Designing a nanobody against a KaiC domain-containing protein

A tyrosine on one of the target's helices lies at the heart of this binding site, with hydrophobic side chains, a glutamate and an arginine nearby. The target is a KaiC domain-containing protein from Thermoprotei, possibly a single domain of it, and the binder is a nanobody. All structures and effects on binding described here are computed, and none has been tested by experiment.

Target sequence: MSGYHLYYETVPTGIEGLDTIIGGGFIRGRTYLISGETGTAKTLTALTFLIQGALKYGEPGIYISVDETYEQFVEGARRFGWDIEDLRARGLIEVLVPEMDIVERIREKDPTAIAKSLVVSIREYVAALNAQRLVIDPIAPLVSLDKDVQVLREYIRVLVMSIEREIGTTNIITTEIPSGSGAISRYGVEEFLATGVFIMGIAKARDGSFKRVMFVRKMRWSPVHPGIYEIEIIPKAGIVVKGQVKEPLVPVTYLPTL

Starting nanobody: EVKLVESGGGLVQPGGSLRLSCAASGSLSSLFVVGWYRQTPGKQRDLVADILLFGWTNYGDSVKGRFTISRDNTKNTVYLQMNSLKPEDTAVYYCYGRPPGGGQYWGQGTQVTVSS

Predicted starting complex, target first:
Amino acid sequence: MSGYHLYYETVPTGIEGLDTIIGGGFIRGRTYLISGETGTAKTLTALTFLIQGALKYGEPGIYISVDETYEQFVEGARRFGWDIEDLRARGLIEVLVPEMDIVERIREKDPTAIAKSLVVSIREYVAALNAQRLVIDPIAPLVSLDKDVQVLREYIRVLVMSIEREIGTTNIITTEIPSGSGAISRYGVEEFLATGVFIMGIAKARDGSFKRVMFVRKMRWSPVHPGIYEIEIIPKAGIVVKGQVKEPLVPVTYLPTL
Amino acid sequence: EVKLVESGGGLVQPGGSLRLSCAASGSLSSLFVVGWYRQTPGKQRDLVADILLFGWTNYGDSVKGRFTISRDNTKNTVYLQMNSLKPEDTAVYYCYGRPPGGGQYWGQGTQVTVSS
């Protein structure tokens, strides 16, 4: 069989309705950004990718929980019908919770060194679990933008580039857009590192109903169907992408200009 | 097969300390995750703490800051140092281990009672 049709191996996301929109799935070994304001289902989208990857496609995954305790994460997932401790016991998912003082460590030491140390640790757990998928949620701790932005940009850049070069998992990173900022990402670097960018939002339809939406903003090396897509949250299935929204919407959370 | 045997349980006054030990019959380093769960009557087992192969730890919220998990591969033993004990820490404590790729090993449990 000719190899021409296999230059980019696609990975099924496990997010129902997404793969057809983005040309079949994610590109193996690449990184995808989920951004949005608080409460727009970023974590659930990333978790859908990870858990459905393990359950439907036999691809073990690692979740790095930066801003939540282990117990908060486990209880949150249970409310959507996912038993994290059972998935861990089956060798399908692992949860890594970094120390809560990661920001202070980055400030006190070279951010490149801290990112590299984290990459070494992730690589060891990926190898031990034979993990194929990685989620870092969020990619960096939530901090004051004024004091720490350049330090965290360097940390994020080294972390993402090193994961892709040295580990080879298919990755989702998340970032929270500050309300009112108009930004695509929190630190202004995430979207340039990612092969694809999805912005989660809430908008109001003409009939007055609120809709959860996903804006597919960037997809390198793949066909893209631009637009805003309605999503639903379905227990055990996770995020399901519905049809493209054809009517005008009034954004409730930030959405980039169409 | 790995067998896990707990020790160090007992009766302690509020504010006191205990150190639980879990001895593994096989190599402790063959376990990807080792740790402790606890169970009170009529409730499910809750994670107390675990330590992953390369040193990362997880703690239940109610014990974080008071309990410390460690492993000593040369002694083939996992430890739980329990400080500032409270009556609500009263439970049966089970040692737990999981190899890479899944599976579970459980100890028989040791009673910890925190009471005046």
């Amino acid at each position: 069989m000719s190899g021409y049709h296999l230059y980019y191996e696609t990975v099924p996301t496990g997010i129902e309705g997404l793969d057809t929109i983005i040309g079949g799935g994610f590109i193996r070994g690449r990184t995808y950004l989920i951004s949005g304001e608080t409460g727009t289902a970023k974590t659930l989208t990333a978790l859908t990718f990870l858990i459905q990857g393990a359950l439907k496609y036999g691809e073990p995954g690692i979740y790095i929980s930066v801003d939540e305790t282990y117990e908060q994460f486990v209880e949150g997932a249970r409310r959507f019908g996912w038993d994290i401790e059972d998935l861990r016991a089956r060798g399908l998912i692992e949860v890594l919770v970094p120390e809560m003082d990661i920001v202070e460590r980055i400030r006190e030491k070279d951010p490149t060194a801290i990112a590299k140390s984290l990459v070494v640790s992730i690589r060891e757990y990926v190898a031990a679990l034979n993990a194929q998928r990685l989620v870092i949620d969020p990619i960096a701790p939530l901090v004051s933008l004024d004091k720490d932005v350049q330090v965290l940009r360097e940390y994020i850049r080294v972390l993402v580039m090193s994961i892709e070069r040295e580990i080879g998992t298919t990755n989702i990173i998340t970032t929270e857009i500050p309300s009112g900022s108009g930004a695509i990402s929190r630190y202004g670097v995430e979207e340039f590192l990612a092969t694809g960018v999805f912005i989660m939002g809430i908008a109001k339809a003409r009939d007055g109903s609120f809709k959860r939406v996903m804006f597919v903003r960037k997809m390198r090396w793949s066909p893209v169907h631009p637009g805003i897509y309605e999503i639903e949250i379905i227990p055990k299935a996770g995020i399901v992408v519905k049809g493209q929204v054809k009517e005008p919407l009034v954004p409730v959370t930030y959405l980039p200009t169409l | 097969e790995v067998k896990l045997v707990e020790s160090g349980g007992g009766l302690v006054q509020p504010g006191g300390s205990l150190r639980l030990s879990c001895a593994a019959s096989g190599s402790l380093s063959s376990l990807f995750v080792v740790g402790w769960y606890r169970q009170t009557p009529g409730k499910q087992r809750d994670l107390v703490a675990d330590i992953l192969l390369f040193g990362w730890t997880n703690y239940g919220d109610s014990v974080k800051g008071r309990f410390t998990i460690s492993r000593d591969n040369t002694k083939n033993t996992v430890y739980l140092q329990m400080n500032s004990l409270k009556p609500e820490d009263t439970a049966v404590y089970y040692c737990y281990g999981r190899p890479p790729g899944g599976g579970q090993y459980w100890g028989q449990g040791t009673q910890v009672t925190v009471s005046s």

Residues are numbered sequentially along each chain, not by an antibody scheme. Every mutation is in the binder, and each variant is built on and compared with the incumbent, the best design so far.

Does Phe54Gln+Arg98Tyr make the binder stick better? In CDR2, Phe54 rests against the target's Glu124 and Tyr125. In CDR3, Arg98 forms a salt bridge with the target's Glu94 and a hydrogen bond to the backbone of its Arg88. No, predicted binding is far worse, and the starting design stays. The variant cannot be placed reliably on the target. Losing an aromatic contact, a charge pair or both could be responsible.

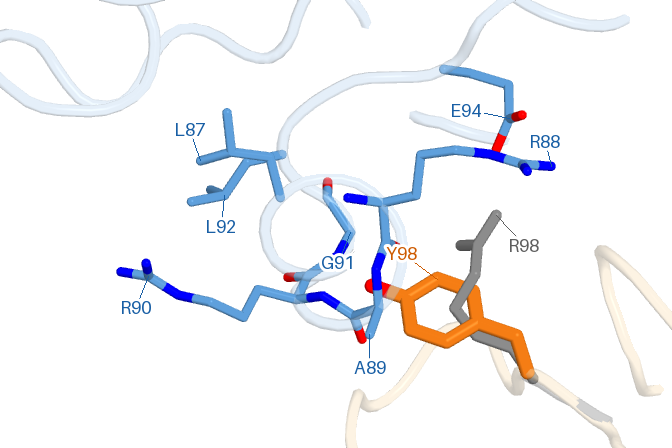
Arg98Tyr near the target's Arg88, Ala89 and Glu94, overlaid on the incumbent's pose, with the old side chain gray, the new one orange and target residues blue. Each close-up shows one of several predicted models, with close polar atoms joined by dashes; the description keeps to bonds found in a majority of the models.

Could Phe32Leu+Asn58Leu cost the binder some of its grip? Phe32 in CDR1 contacts the target's Glu94, Tyr125 and Ala128, while Asn58 in CDR2 lies against its Tyr70. No, the predicted grip tightens, and this variant becomes the incumbent. Leu32 keeps only the Tyr125 contact, but Leu58 reaches the target's Val97 as well as Tyr70. Hydrogen bonds also appear from binder Tyr37 to target Glu85 and from binder Thr57 to target Glu99. Leucine plausibly suits the hydrophobic Tyr70 and Val97 patch better than asparagine does, though neither mutation is tested alone.

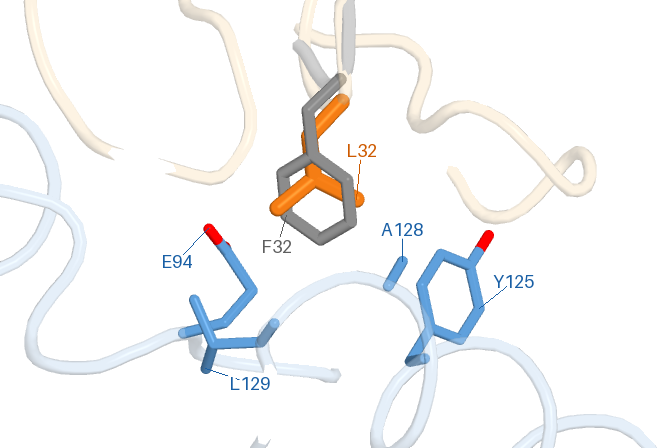
Phe32Leu with the target's Glu94, Tyr125, Ala128 and Leu129.

What would you anticipate from Leu52Ser+Leu53Lys+Gln104His? In CDR2, Leu52 leans on the target's Glu94 and Tyr125, and Leu53 just brushes that tyrosine. Gln104 in CDR3 meets the target's Ala89. The prediction is an improvement, and all three mutations carry forward. Ser52 stays against Tyr125 and adds a hydrogen bond to it, Lys53 has no lasting contact, and His104 only grazes Ala89. The binder's Phe54 gains the target's Ala128, while the backbone hydrogen bonds from binder positions 54 to 56 to Tyr125 disappear. A small hydroxyl group may offer the tyrosine a better partner, but the credit is shared.

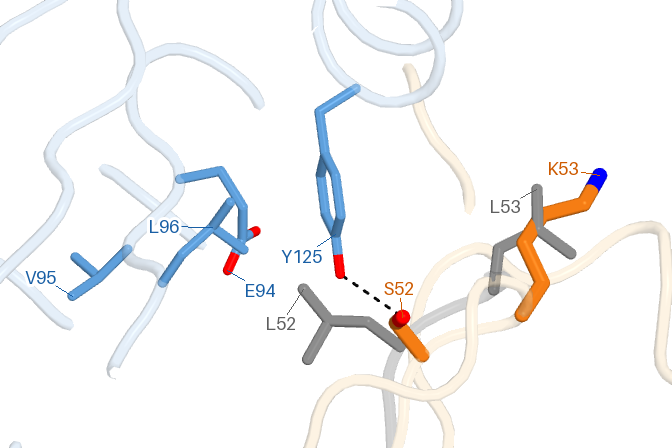
Leu52Ser and Leu53Lys with the target's Glu94, Val95, Leu96 and Tyr125.

Does Gly101Ser damage the interface? This CDR3 glycine skims the target's Arg90 and Gly91. No, predicted binding holds about level, and the incumbent is kept. Serine makes the same faint contacts, so it is probably too short to reach anything new.

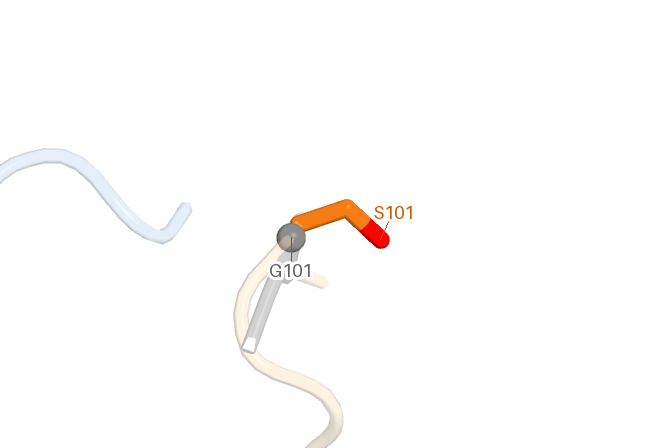
Gly101Ser, with no target residue close enough to be drawn.

Is Leu32Val+Leu58Pro+Gly102Leu harmful or helpful to the complex? Leu32 touches the target's Tyr125, Leu58 covers its Tyr70 and Val97, and Gly102 in CDR3 passes lightly over its residues 89 to 91. The combination is predicted to be very harmful and is dropped. No dependable bound arrangement emerges, leaving the cause open. Valine may fall short of the tyrosine, proline may distort the strand leaving CDR2, or leucine may crowd a turn that needs glycine.

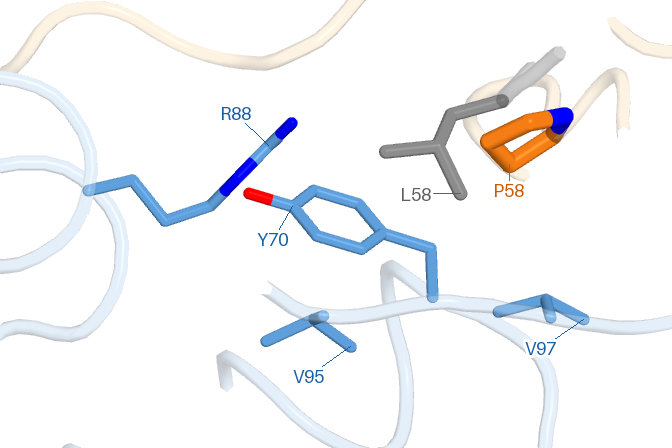
Leu58Pro with the target's Tyr70, Arg88, Val95 and Val97.

Does Val33Thr strengthen the binder's hold? Val33 in CDR1 makes only glancing contact with the target's Arg88 and Glu94. Yes, predicted binding improves, and Thr33 joins the incumbent. Its contacts are just as slight and do not explain the gain. Threonine has nearly the shape of valine, and its hydroxyl may simply be more comfortable beside two charged side chains.

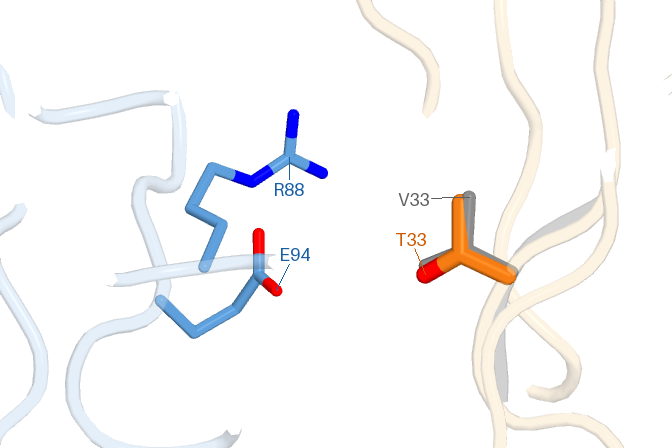
Val33Thr with the target's Arg88 and Glu94.

Could Pro99Lys+Gly101Arg loosen the grip? Both positions are in CDR3, where Pro99 has no persistent partner and Gly101 still skims the target's Arg90 and Gly91. No, the grip is predicted to tighten, and both mutations are kept. Arg101 hydrogen bonds to the backbone of the target's Ala127 and Ala128 and lies along its Leu129 and Asn130. Lys99 finds no regular partner, and a backbone hydrogen bond between binder Gly103 and target Ala89 is lost. Arginine can probably reach what serine could not, the carbonyls at the end of the helix, although Lys99 may also help by changing the loop's shape.

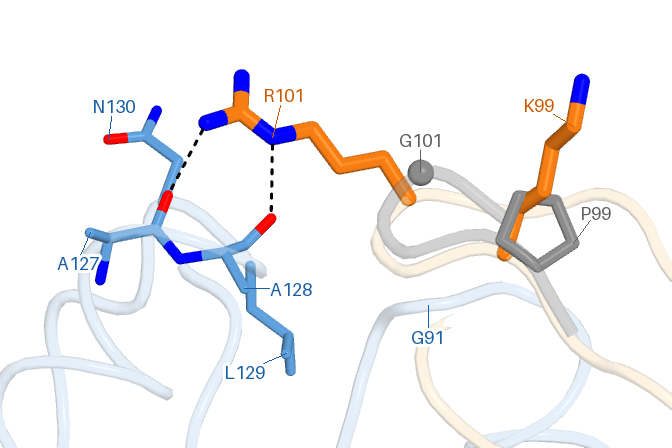
Gly101Arg and Pro99Lys with the target's Gly91 and Ala127 through Asn130.

What outcome would you expect from Arg98Tyr+Arg101Asp+Gly102Leu? Arg98 pairs with the target's Glu94, Arg101 holds the helix end, and Gly102 lies loosely beside the target's Ala89. A steep decline is predicted, so the incumbent stands. The modeled complex is too uncertain for its contacts to be read. Tyrosine cannot form the salt bridge, and aspartate cannot donate hydrogen bonds to carbonyls, so CDR3 may lose two anchors at once. Leu102 could add to the cost.

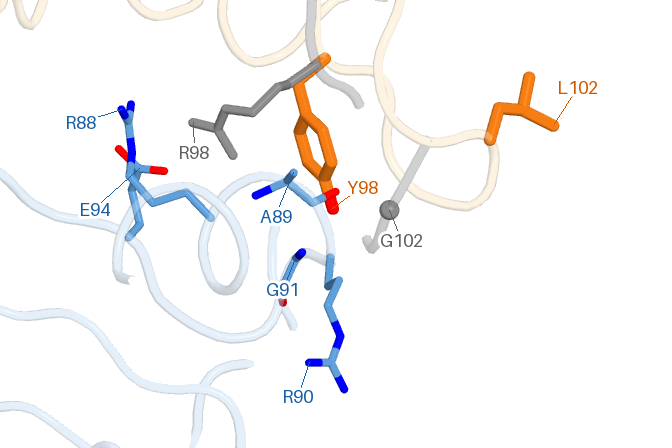
Arg98Tyr and Gly102Leu, overlaid on the incumbent's pose, with the target's Arg88 through Gly91 and Glu94.

Can you tell whether Trp56Tyr+Gly102Glu damages the interface? Trp56 in CDR2 nestles among the target's Leu96, Val97, Pro98, Leu118, Ser121 and Tyr125, and hydrogen bonds to Ser121. Gly102 has only its faint contacts around the target's Arg90. Yes, predicted binding suffers badly, and the variant is set aside. Tyr56 touches only Ser121, without the hydrogen bond, and Glu102 finds no stable partner. The binder's Leu32 picks up the target's Ala128, but its Arg101 slips off Leu129 and Asn130. A single ring probably cannot fill the hollow that tryptophan occupies, and Glu102 may also disturb CDR3.

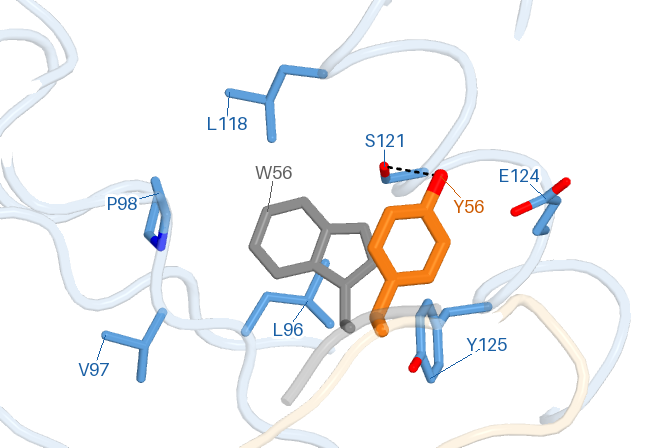
Trp56Tyr with the target's Leu96, Val97, Pro98, Leu118, Ser121, Glu124 and Tyr125.

Does Arg98Gln+His104Met help or harm the complex? Arg98 engages both the target's Glu94 and the backbone of its Arg88, while His104 grazes its Ala89. In the prediction it does harm, and the incumbent remains. Gln98 preserves the backbone hydrogen bond but loses the salt bridge, and Met104 sits more firmly against Ala89. The lost charge pair seems the likelier cause, even though glutamine removes a positive charge from beside the target's Arg88.

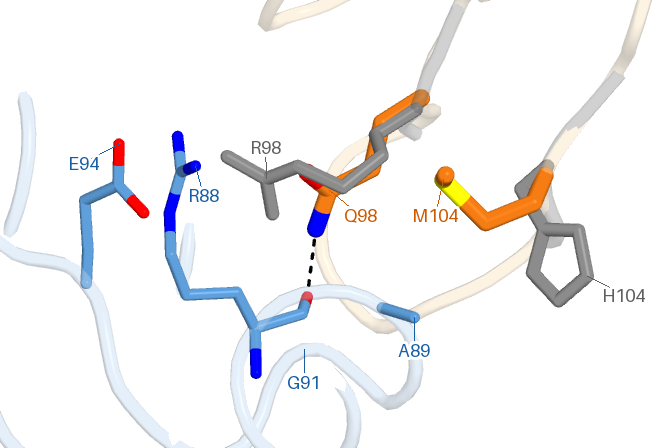
Arg98Gln and His104Met with the target's Arg88, Ala89, Gly91 and Glu94.

Would Ser52Gln+Leu58Phe make the binder stick better? Ser52 hydrogen bonds to the target's Tyr125, and Leu58 rests on its Tyr70 and Val97. No, binding is predicted to be much worse, and neither mutation is kept. The variant settles into no trustworthy position. Both replacements are larger, so crowding is plausible, although position 52 accepts leucine in the starting design and size alone may not be the explanation.

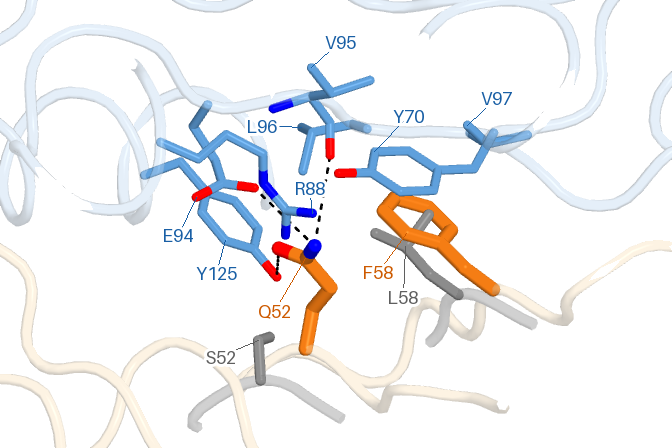
Leu58Phe and Ser52Gln with the target's Tyr70, Arg88, Glu94 through Val97 and Tyr125.

Could Trp56Val+Arg101Met weaken the binder's hold? Trp56 fills the hollow between the target's Leu96 and Tyr125, and Arg101 bonds to the backbone of its Ala127 and Ala128. Yes, the predicted hold loosens greatly, and the incumbent is unchanged. Val56 reaches only Tyr125, and Met101 keeps Leu129 but makes no hydrogen bonds. Hydrophobic character alone seems insufficient, since valine lacks the tryptophan's breadth and methionine lacks the arginine's donors. Their separate costs are unknown.

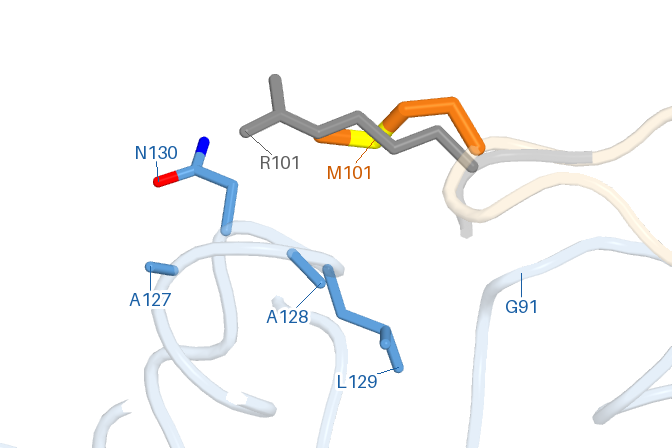
Arg101Met with the target's Gly91 and Ala127 through Asn130.

If you tried Phe54Gly, what would you anticipate? Phe54 now spans the target's Glu124, Tyr125 and Ala128. The prediction is a large decline, so phenylalanine stays. No convincing complex is modeled, and here a single mutation is responsible. Glycine removes the ring that covers the helix face and may also make CDR2 too flexible.

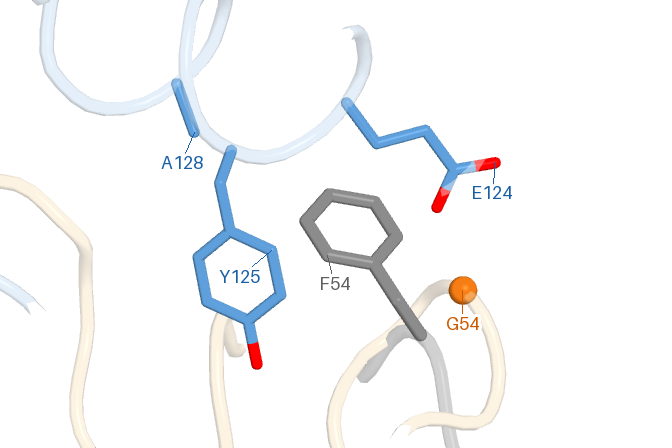
Phe54Gly with the target's Glu124, Tyr125 and Ala128.

Does Phe54Leu+Arg98Lys damage the interface? Phe54 covers the target's helix around Tyr125, and Arg98 links its Glu94 with the backbone of its Arg88. Yes, binding is expected to suffer severely, and the variant is discarded. Its placement on the target is unresolved. Although both mutations are conservative, leucine lacks the flat ring, and lysine may be unable to serve two partners as arginine does. Either could account for the loss.

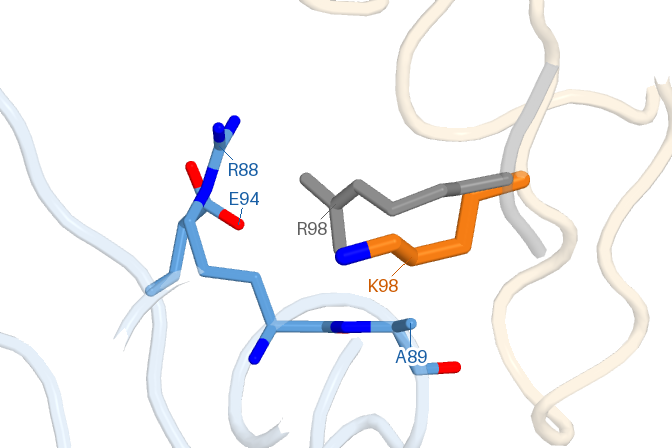
Arg98Lys, overlaid on the incumbent's pose, with the target's Arg88, Ala89 and Glu94.

The best design overall carries Phe32Leu+Val33Thr+Leu52Ser+Leu53Lys+Asn58Leu+Pro99Lys+Gly101Arg+Gln104His. It is predicted to bind far better than the starting nanobody, and its interface is modeled with confidence.

Final nanobody: EVKLVESGGGLVQPGGSLRLSCAASGSLSSLLTVGWYRQTPGKQRDLVADISKFGWTLYGDSVKGRFTISRDNTKNTVYLQMNSLKPEDTAVYYCYGRKPRGGHYWGQGTQVTVSS

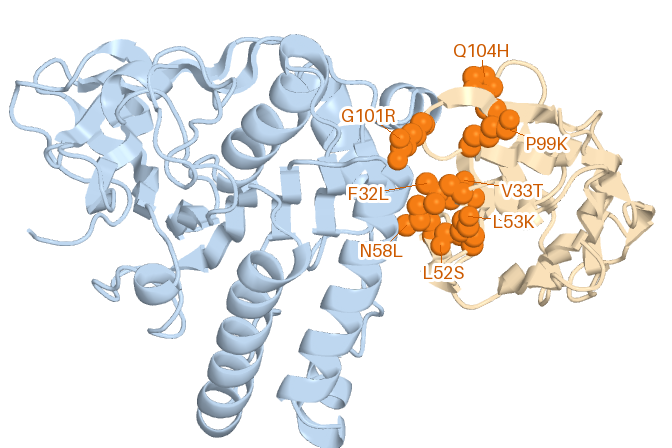
The whole final complex, with the target pale blue, the binder pale orange and the side chains that differ from the start as orange spheres.

The predictions favor a binder that surrounds the target's Tyr125, with phenylalanine at 54 across the helix, tryptophan at 56 in the neighboring hollow, serine at 52 for a hydrogen bond and leucine at 32 alongside. Leucine at 58 suits the target's Tyr70 and Val97. On the polar side, they favor arginine at 98 for the target's Glu94, arginine at 101 for the backbone at Ala127 and Ala128, and threonine at 33. The binder's Asp50 pairs with the target's Arg88, and its Tyr37, Leu47 and Asp61 add framework contacts, but none of these four is varied.

The predictions argue against smaller side chains at 54 or 56 and against replacing Arg98. They also counsel caution over losing Arg101, enlarging Ser52, putting proline or phenylalanine at 58, or adding bulk at Gly102. Among these warnings, only the one about position 54 rests on a mutation tested alone, and the rest are inferred from combinations.